Mutations in a minibinder designed against elongation factor P

The binder covered a patch of β-strands and adjoining loops on translation elongation factor P from Actinomycetota. This surface presented two tyrosines, a leucine and a methionine among polar and acidic side chains. The 74-residue binder lay across it with its second and third helices.

Target sequence: MRTEARKMQFLYADGTDAHFMDSQTYDQLAVPETALAEALKYIRPNEDVDMLYIDDQPSDVQLPASVELEVTQTEPGVRGDTASGGGNKPATVETGATVNVPLFVNIGDRIKVDTRSGSYMSRA

Starting binder sequence: PDFFEAIIEILIEIIYIFLPKKERESLVEQLEKILEEYRKNKDGRPTESLKKRLSSIAKLVYEQVKKRIKKLFQ

Modelled complex:
């Protein structure tokens, strides 16, 4: 079994395949979206990622421990929240993924997200 | 614009005419970055790296446009 990592740029996902371009050779690669569904939550278009190859076949994407993502949709305030300020709310980030965030996070904020758990880490 | 810039501008127009928003935004950003890097080159000649990069994007645009045109002729 031979393994290797190649530096790739994610271009876009078209509903069937995720399209990448090798950062050094500029060769194109299409990988089924279903194979990368979880990883695609944390990859911005045109960012570099490491593509893991096993026996010369693309297998998976290796992600950094955290990524910075912009919030594109979330509730502006907490209606009916009577508490202490410890609540969370869902937010949609620029990749389309949902991340639970503190109530003080707003649309347009940049946040750090743990790529292994999908959890909010901090404001960026 | 010179020949290299003209190719990029034409590709951007083709993308806006034929490709959906999702593909369009990413590919246009790639082309704009190529153009920006090219304009930093004082002698007006693209590097081999820029030519390969442009060629790769052009091939992808071509394949995506071809796919959409085939759907129109079903």
């Amino acid at each position: 079994m031979r393994t290797e990592a190649r530096k790739m740029q994610f271009l876009y996902a078209d509903g069937t395949d995720a399209h990448f371009m090798d950062s050094q050779t500029y060769d194109q690669l299409a990988v089924p979206e279903t194979a990368l569904a979880e990883a695609l939550k944390y990859i911005r278009p045109n960012e570099d990622v490491d593509m893991l190859y096993i026996d010369d076949q693309p297998s998976d994407v290796q992600l950094p421990a955290s990524v910075e993502l912009e919030v594109t949709q979330t509730e502006p305030g907490v209606r009916g929240d009577t508490a202490s300020g410890g609540g969370n709310k869902p937010a949609t980030v620029e990749t389309g993924a949902t991340v639970n965030v503190p109530l003080f996070v707003n649309i347009g904020d940049r946040i750090k997200v743990d790529t292994r758990s999908g959890s909010y880490m901090s404001r960026a | 614009p010179d020949f290299f810039e003209a190719i990029i501008e034409i590709l951007i127009e083709i993308i806006y005419i034929f490709l959906p928003k999702k593909e369009r935004e990413s590919l246009v950003e790639q082309l704009e970055k190529i153009l920006e890097e090219y304009r930093k080159n004082k002698d007006g000649r693209p590097t081999e790296s820029l030519k390969k990069r442009l060629s790769s994007i052009a091939k992808l645009v071509y394949e995506q446009v071809k796919k959409r045109i085939k759907k129109l002729f079903q």

All structures and effects described here were computed, by comparing predicted interfaces, and none was measured. Each step mutated the best design so far and was judged against it.

1. The first step combined L27K in helix 2 with K52N in helix 3. The binder's Leu27 had rested against target Tyr12, and its Lys52 against target Tyr26. The variant was a far poorer predicted binder and was discarded. It could not be placed reliably on the target, so its contacts were unknown. A charged group beside one ring and a shorter side chain beside the other may both have removed nonpolar contact.

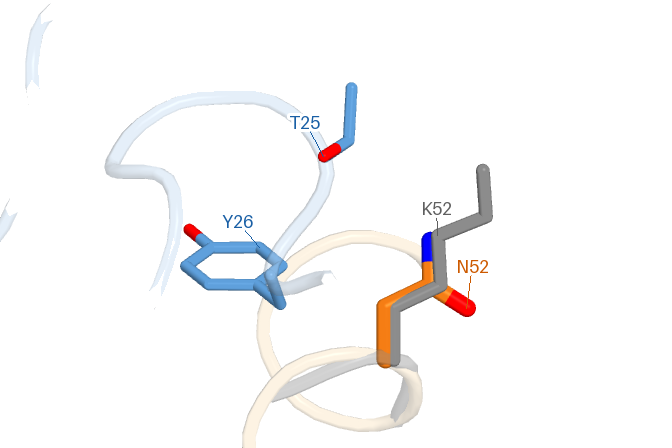
K52N beside target Thr25 and Tyr26, overlaid on the earlier pose, with the old side chain gray, the new one orange and target residues blue. These views use one predicted model apiece and draw its polar contacts as dashes; the discussion ignores those that don't recur across predictions.

2. S26V and S56L replaced two serines. Binder Ser26, in helix 2, had touched target Tyr12 and hydrogen-bonded to Asn46 and the Leu11 backbone. Ser56, in helix 3, had lain against target Tyr26, bonding to its backbone and to Gln28. A poorer predicted binder resulted, and the starting design was retained. The model gave no dependable arrangement of the two chains. Larger side chains without hydroxyls may have fitted these close positions badly, although the two effects could not be separated.

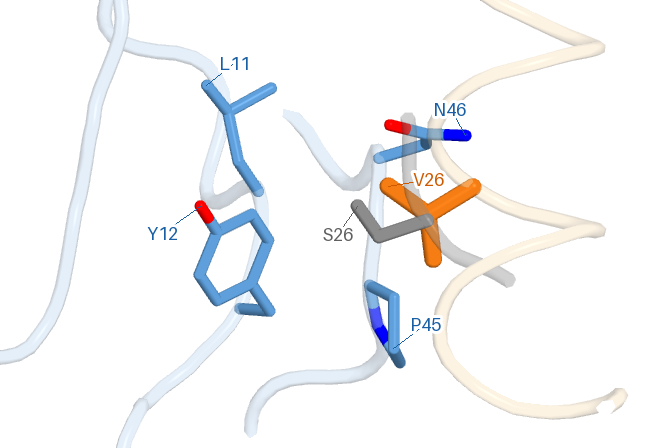
S26V with target Leu11, Tyr12, Pro45 and Asn46.

3. E23D, L27V and E29A shortened three side chains on helix 2. Glu23 and Leu27 had both touched target Tyr12, with Glu23 also near the like charge of Asp14, while Glu29 had hydrogen-bonded to target Asn46. This too was a poorer predicted binder and was dropped. Asp23 still met Tyr12, but Val27 made no lasting contact and Ala29 only grazed Asn46. Binder Ser26 also lost its contact with Tyr12 and a bond to Asn46. The shorter residues probably left too little of the helix touching the target.

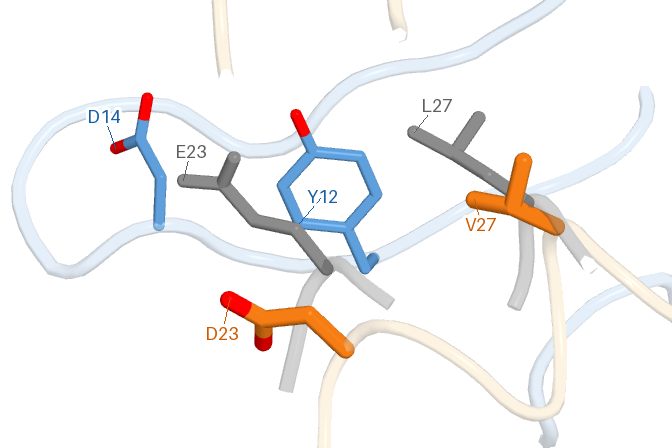
E23D and L27V with target Tyr12 and Asp14.

4. F3L changed a helix 1 residue with no sustained target contact, and E29Y replaced the glutamate bonded to target Asn46. The pair gave a better predicted binder, which became the best design so far. Leu3 remained out of contact, whereas Tyr29 lay against Asn46, and binder Ser26 and Gln30 each gave up one interaction with that asparagine. A broad ring may have covered the amide better than a flexible acid had. Its location made E29Y the likelier cause, but neither mutation was tested alone.

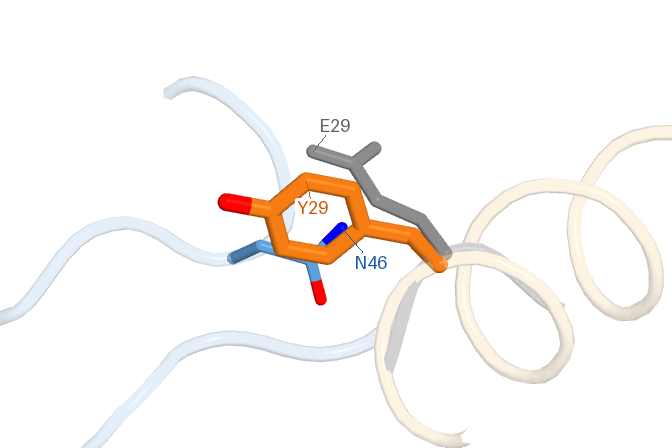
E29Y with target Asn46.

5. S26A removed the hydroxyl from binder Ser26, which at this stage touched target Leu11 and Tyr12 and hydrogen-bonded to Asn46 and the Leu11 backbone. Predicted binding was about the same, and serine was kept. Ala26 still fitted against Leu11 and Tyr12 and bonded to Asn46 through its own backbone. Small size therefore seemed to matter more here than the hydroxyl.

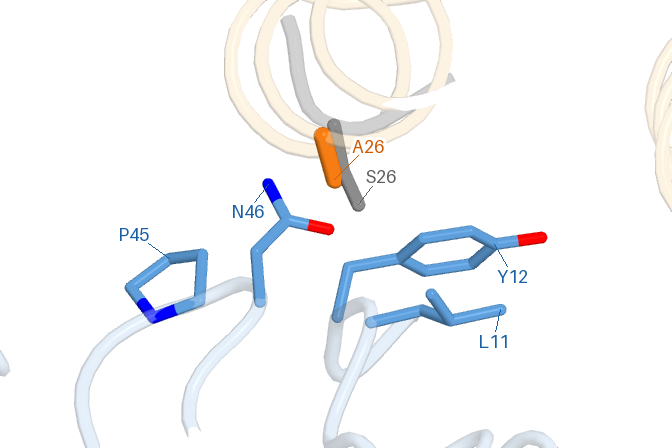
S26A with target Leu11, Tyr12, Pro45 and Asn46.

6. S55K placed a long, positively charged side chain on helix 3, where serine had made no regular contact with the target. The variant was an equally good predicted binder, or nearly so, and was not adopted. Lys55 found no partner either, which presumably explained the lack of effect.

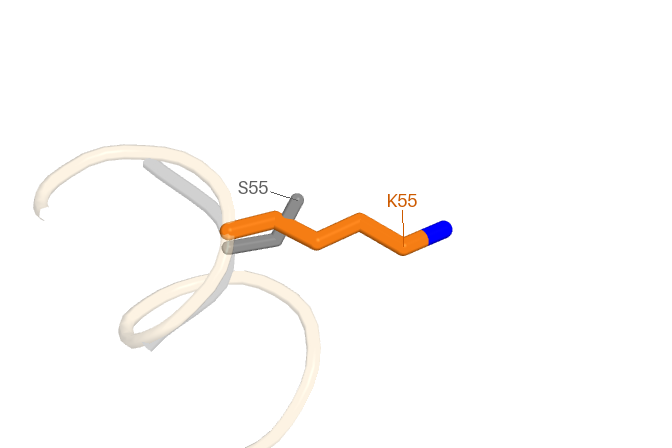
S55K, with no target residue near enough to be drawn.

7. Y29L, Q30T and L60S were introduced together. Binder Tyr29 had covered target Asn46, Gln30 had touched Leu11 and bonded to Gln9 and Asn46, and Leu60, in helix 3, had contacted Tyr12 and Gln28. The triple mutant was set aside as a poorer predicted binder. Leu29 scarcely reached Asn46, and Thr30 kept both hydrogen bonds but left Leu11. Ser60 still touched Tyr12 and now bonded to Gln28, while binder Ser26 exchanged its Tyr12 contact for interactions with Phe10 and Pro45. The remaining polar contacts apparently did not compensate for the smaller side chains.

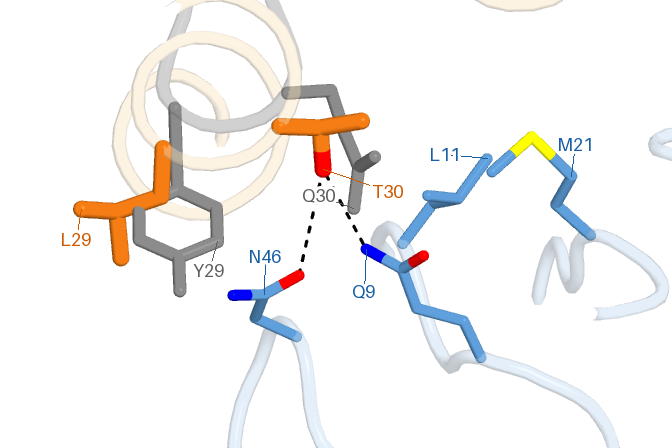
Q30T and Y29L with target Gln9, Leu11, Met21 and Asn46.

8. S49F replaced a helix 3 serine that had hydrogen-bonded to target Tyr26. The mutation made the design a poorer predicted binder and was not kept. Phe49 did lie against the tyrosine, but this brought no advantage. The lost hydrogen bond or the bulk of the ring could have been responsible, and the contacts did not settle which.

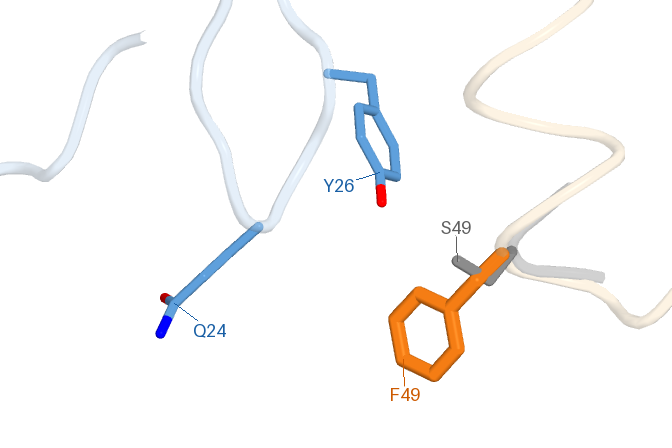
S49F with target Gln24 and Tyr26.

9. This step combined S26R, R53K and L60S. Binder Ser26 had sat against target Leu11, Tyr12 and Asn46, Arg53 against Tyr26, and Leu60 against Tyr12 and Gln28. The outcome was a far poorer predicted binder, which was discarded. The binder had shifted on the target. Arg26 reached Gln9 and Asn46 and formed a salt bridge with Asp48, Lys53 stayed on Tyr26, and Ser60 moved to Leu11 and Asn46. Two more salt bridges appeared, but binder Glu23 and Leu27 left Tyr12, and Tyr29 left Asn46. Arginine may have been too large for the original site, and the new charge pairs evidently did not replace the lost packing.

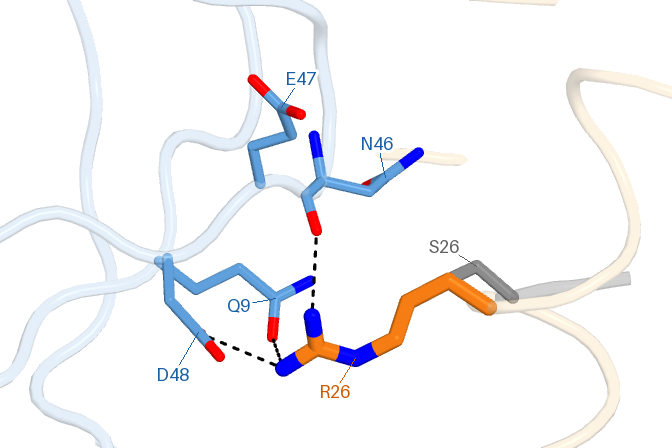
S26R with target Gln9, Asn46, Glu47 and Asp48, the earlier binder being overlaid on the variant's pose.

10. L27T and L60I altered two leucines that both contacted target Tyr12, with Leu60 also touching Gln28. Together they produced a far poorer predicted binder, and both leucines were retained. Thr27 fell out of contact and Ile60 met only Gln28. Binder Ser26 also lost Tyr12, as did the hydrogen bond from Gln64. Both replacements branch close to the backbone, and their shapes probably could not enclose the ring as the leucines had.

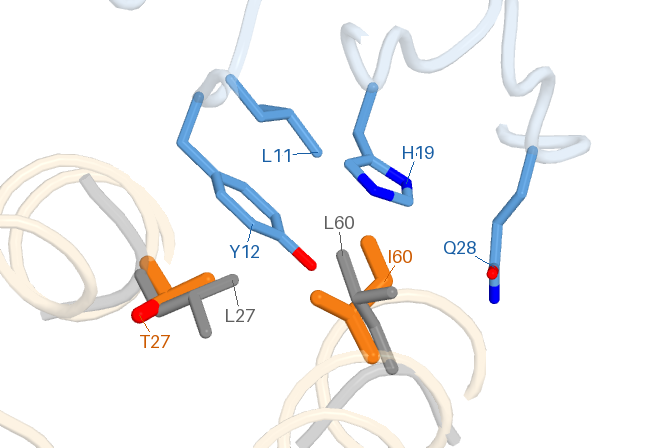
L60I and L27T with target Leu11, Tyr12, His19 and Gln28.

11. L27E put an acid in place of the leucine beside target Tyr12, and K67Y replaced a helix 3 lysine that had formed a salt bridge with target Asp14. The variant was rejected as a far poorer predicted binder. No trustworthy complex was obtained. Plausibly, both the lost nonpolar contact and the shift toward negative charge near an acidic residue were unfavorable.

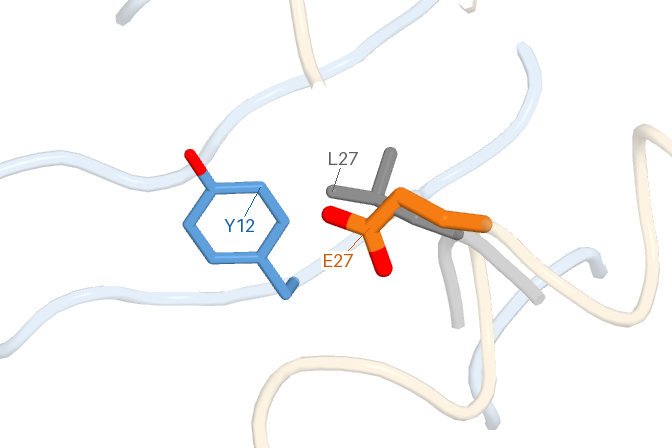
L27E with target Tyr12.

12. S56T added one methyl group to binder Ser56, which had touched target Tyr26 and hydrogen-bonded to its backbone and to Gln28. This single mutation yielded a better predicted binder and was carried forward. Thr56 preserved the bond to the Tyr26 backbone and fitted against Met21 and Gln28. Elsewhere, binder Gln64 gained a bond to Asp14, while Ile57 lost Met21 and Leu60 lost Tyr12. Threonine probably suited the site because it added nonpolar surface while keeping a hydroxyl, which the leucine of step 2 lacked.

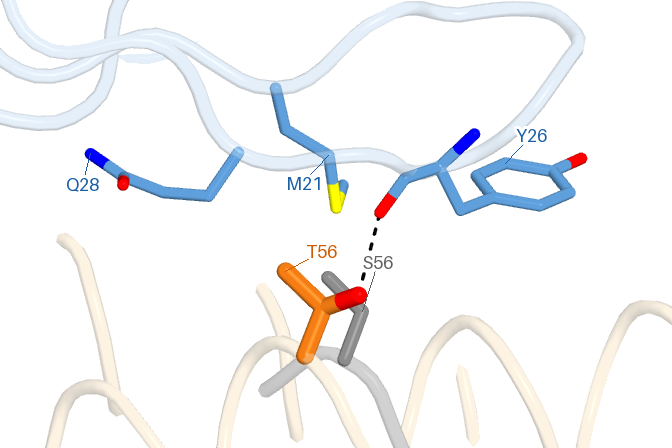
S56T with target Met21, Tyr26 and Gln28.

13. E23V, Q30N and N41R came next. Binder Glu23 had touched target Tyr12, Gln30 had contacted Gln9, Leu11 and Asn46, and Asn41 lay in a loop without persistent target contact. The combination was a better predicted binder and became the best design so far. Val23 stayed on Tyr12, Asn30 kept only the bond to Gln9, Arg41 remained unengaged, and binder Ser26 lost Tyr12. These contacts did not explain the gain. Exchanging an acid near target Asp14 for a nonpolar residue may have helped, but that mutation was not isolated.

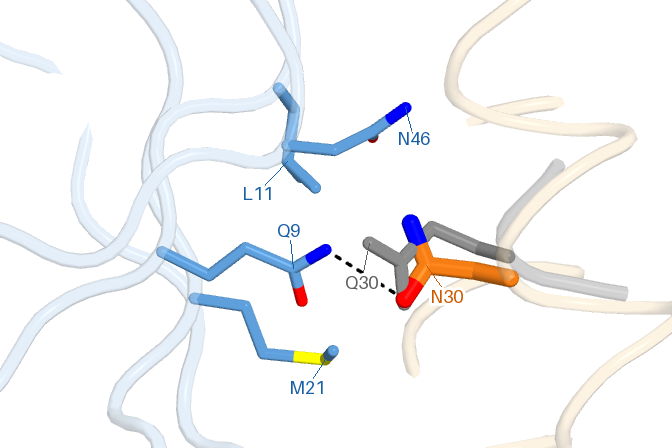
Q30N with target Gln9, Leu11, Met21 and Asn46.

14. Q64E charged a helix 3 residue that had rested on target Tyr12 and hydrogen-bonded to both Tyr12 and Asp14. The variant was neither a better nor a poorer predicted binder to any clear degree, so glutamine stayed. Glu64 kept both interactions with Tyr12 but brought a like charge close to Asp14. The bond to Asp14 thus appeared dispensable.

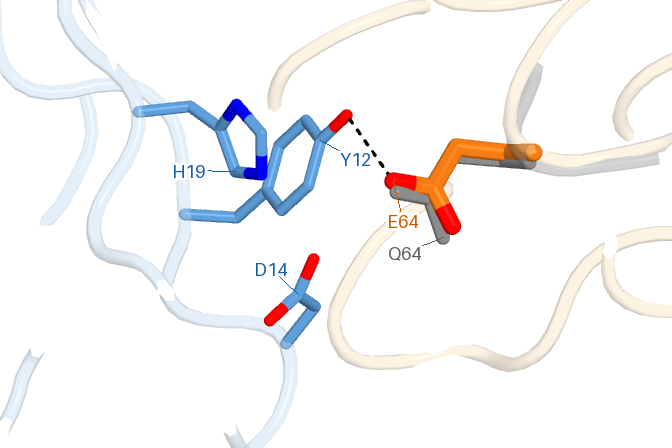
Q64E with target Tyr12, Asp14 and His19.

15. S49A trimmed binder Ser49, which by now touched target Tyr26 without a hydrogen bond. Predicted binding was essentially unchanged, and the mutation was not taken up. Ala49 only brushed the ring. The position seemed to contribute little in this design, which suggested that bulk might have been the difficulty with phenylalanine in step 8.

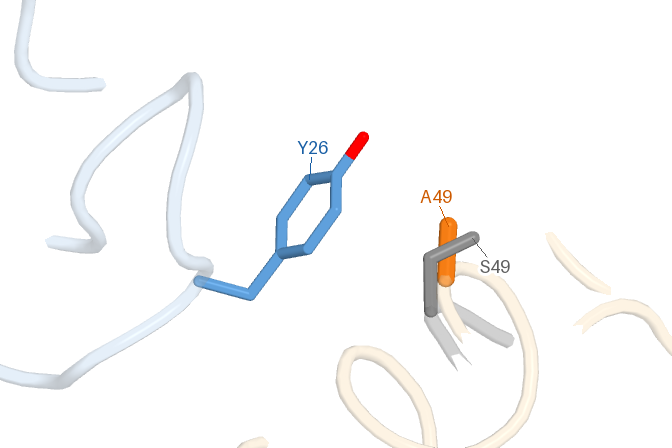
S49A with target Tyr26.

16. L27E and Y29R placed charges on helix 2, where Leu27 had contacted target Tyr12 and Tyr29 had covered Asn46. The result was a far poorer predicted binder and was not retained. Its position on the target was too uncertain for contacts to be assigned. The loss of Leu27, shared with steps 1 and 11, was the likeliest cause, although Arg29 may have contributed.

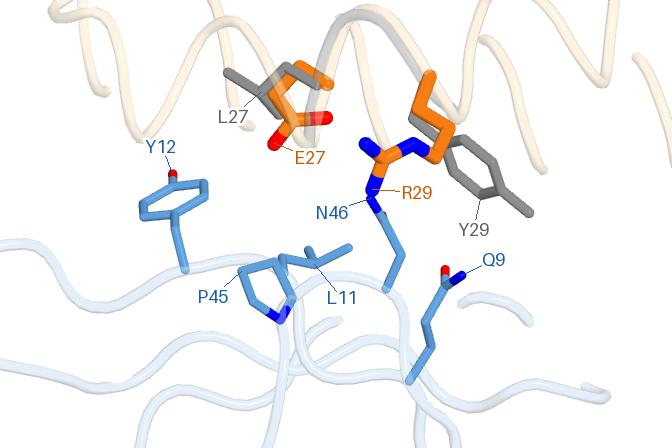
Y29R and L27E with target Gln9, Leu11, Tyr12, Pro45 and Asn46.

The best design overall came from step 13 and carried F3L, E23V, E29Y, Q30N, N41R and S56T. It was a far better predicted binder than the starting design, and its interface was modelled with confidence.

Final binder sequence: PDLFEAIIEILIEIIYIFLPKKVRESLVYNLEKILEEYRKRKDGRPTESLKKRLSTIAKLVYEQVKKRIKKLFQ

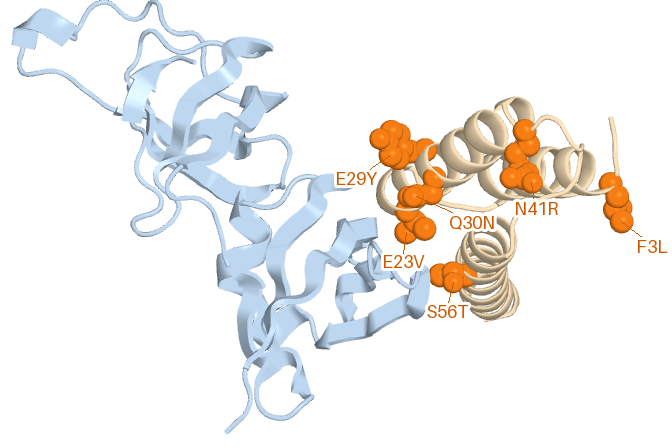
The final complex, with the target pale blue, the binder pale orange and side chains differing from the start shown as orange spheres.

The predictions favored a binder that enclosed target Tyr12, using nonpolar Val23 and Leu27 together with a hydrogen-bonding residue at position 64. Every variant lacking Leu27 was a poorer predicted binder, although each also carried other mutations. The same held for Leu60, which finally rested on target Gln28. Around target Tyr26, the clearest preference was for threonine at binder position 56, bonding to the backbone and touching Met21, with Lys52 and Arg53 lying along the ring. Small residues suited binder positions 26 and 49. With less certainty, the predictions supported an aromatic ring at 29 over target Asn46 and a polar side chain at 30 for Gln9, while Lys52 and Lys67 paired with target Asp27 and Asp14. They argued against bulk at 26 or 49, charged or shorter residues at 27, and salt bridges gained at the expense of packing around Tyr12.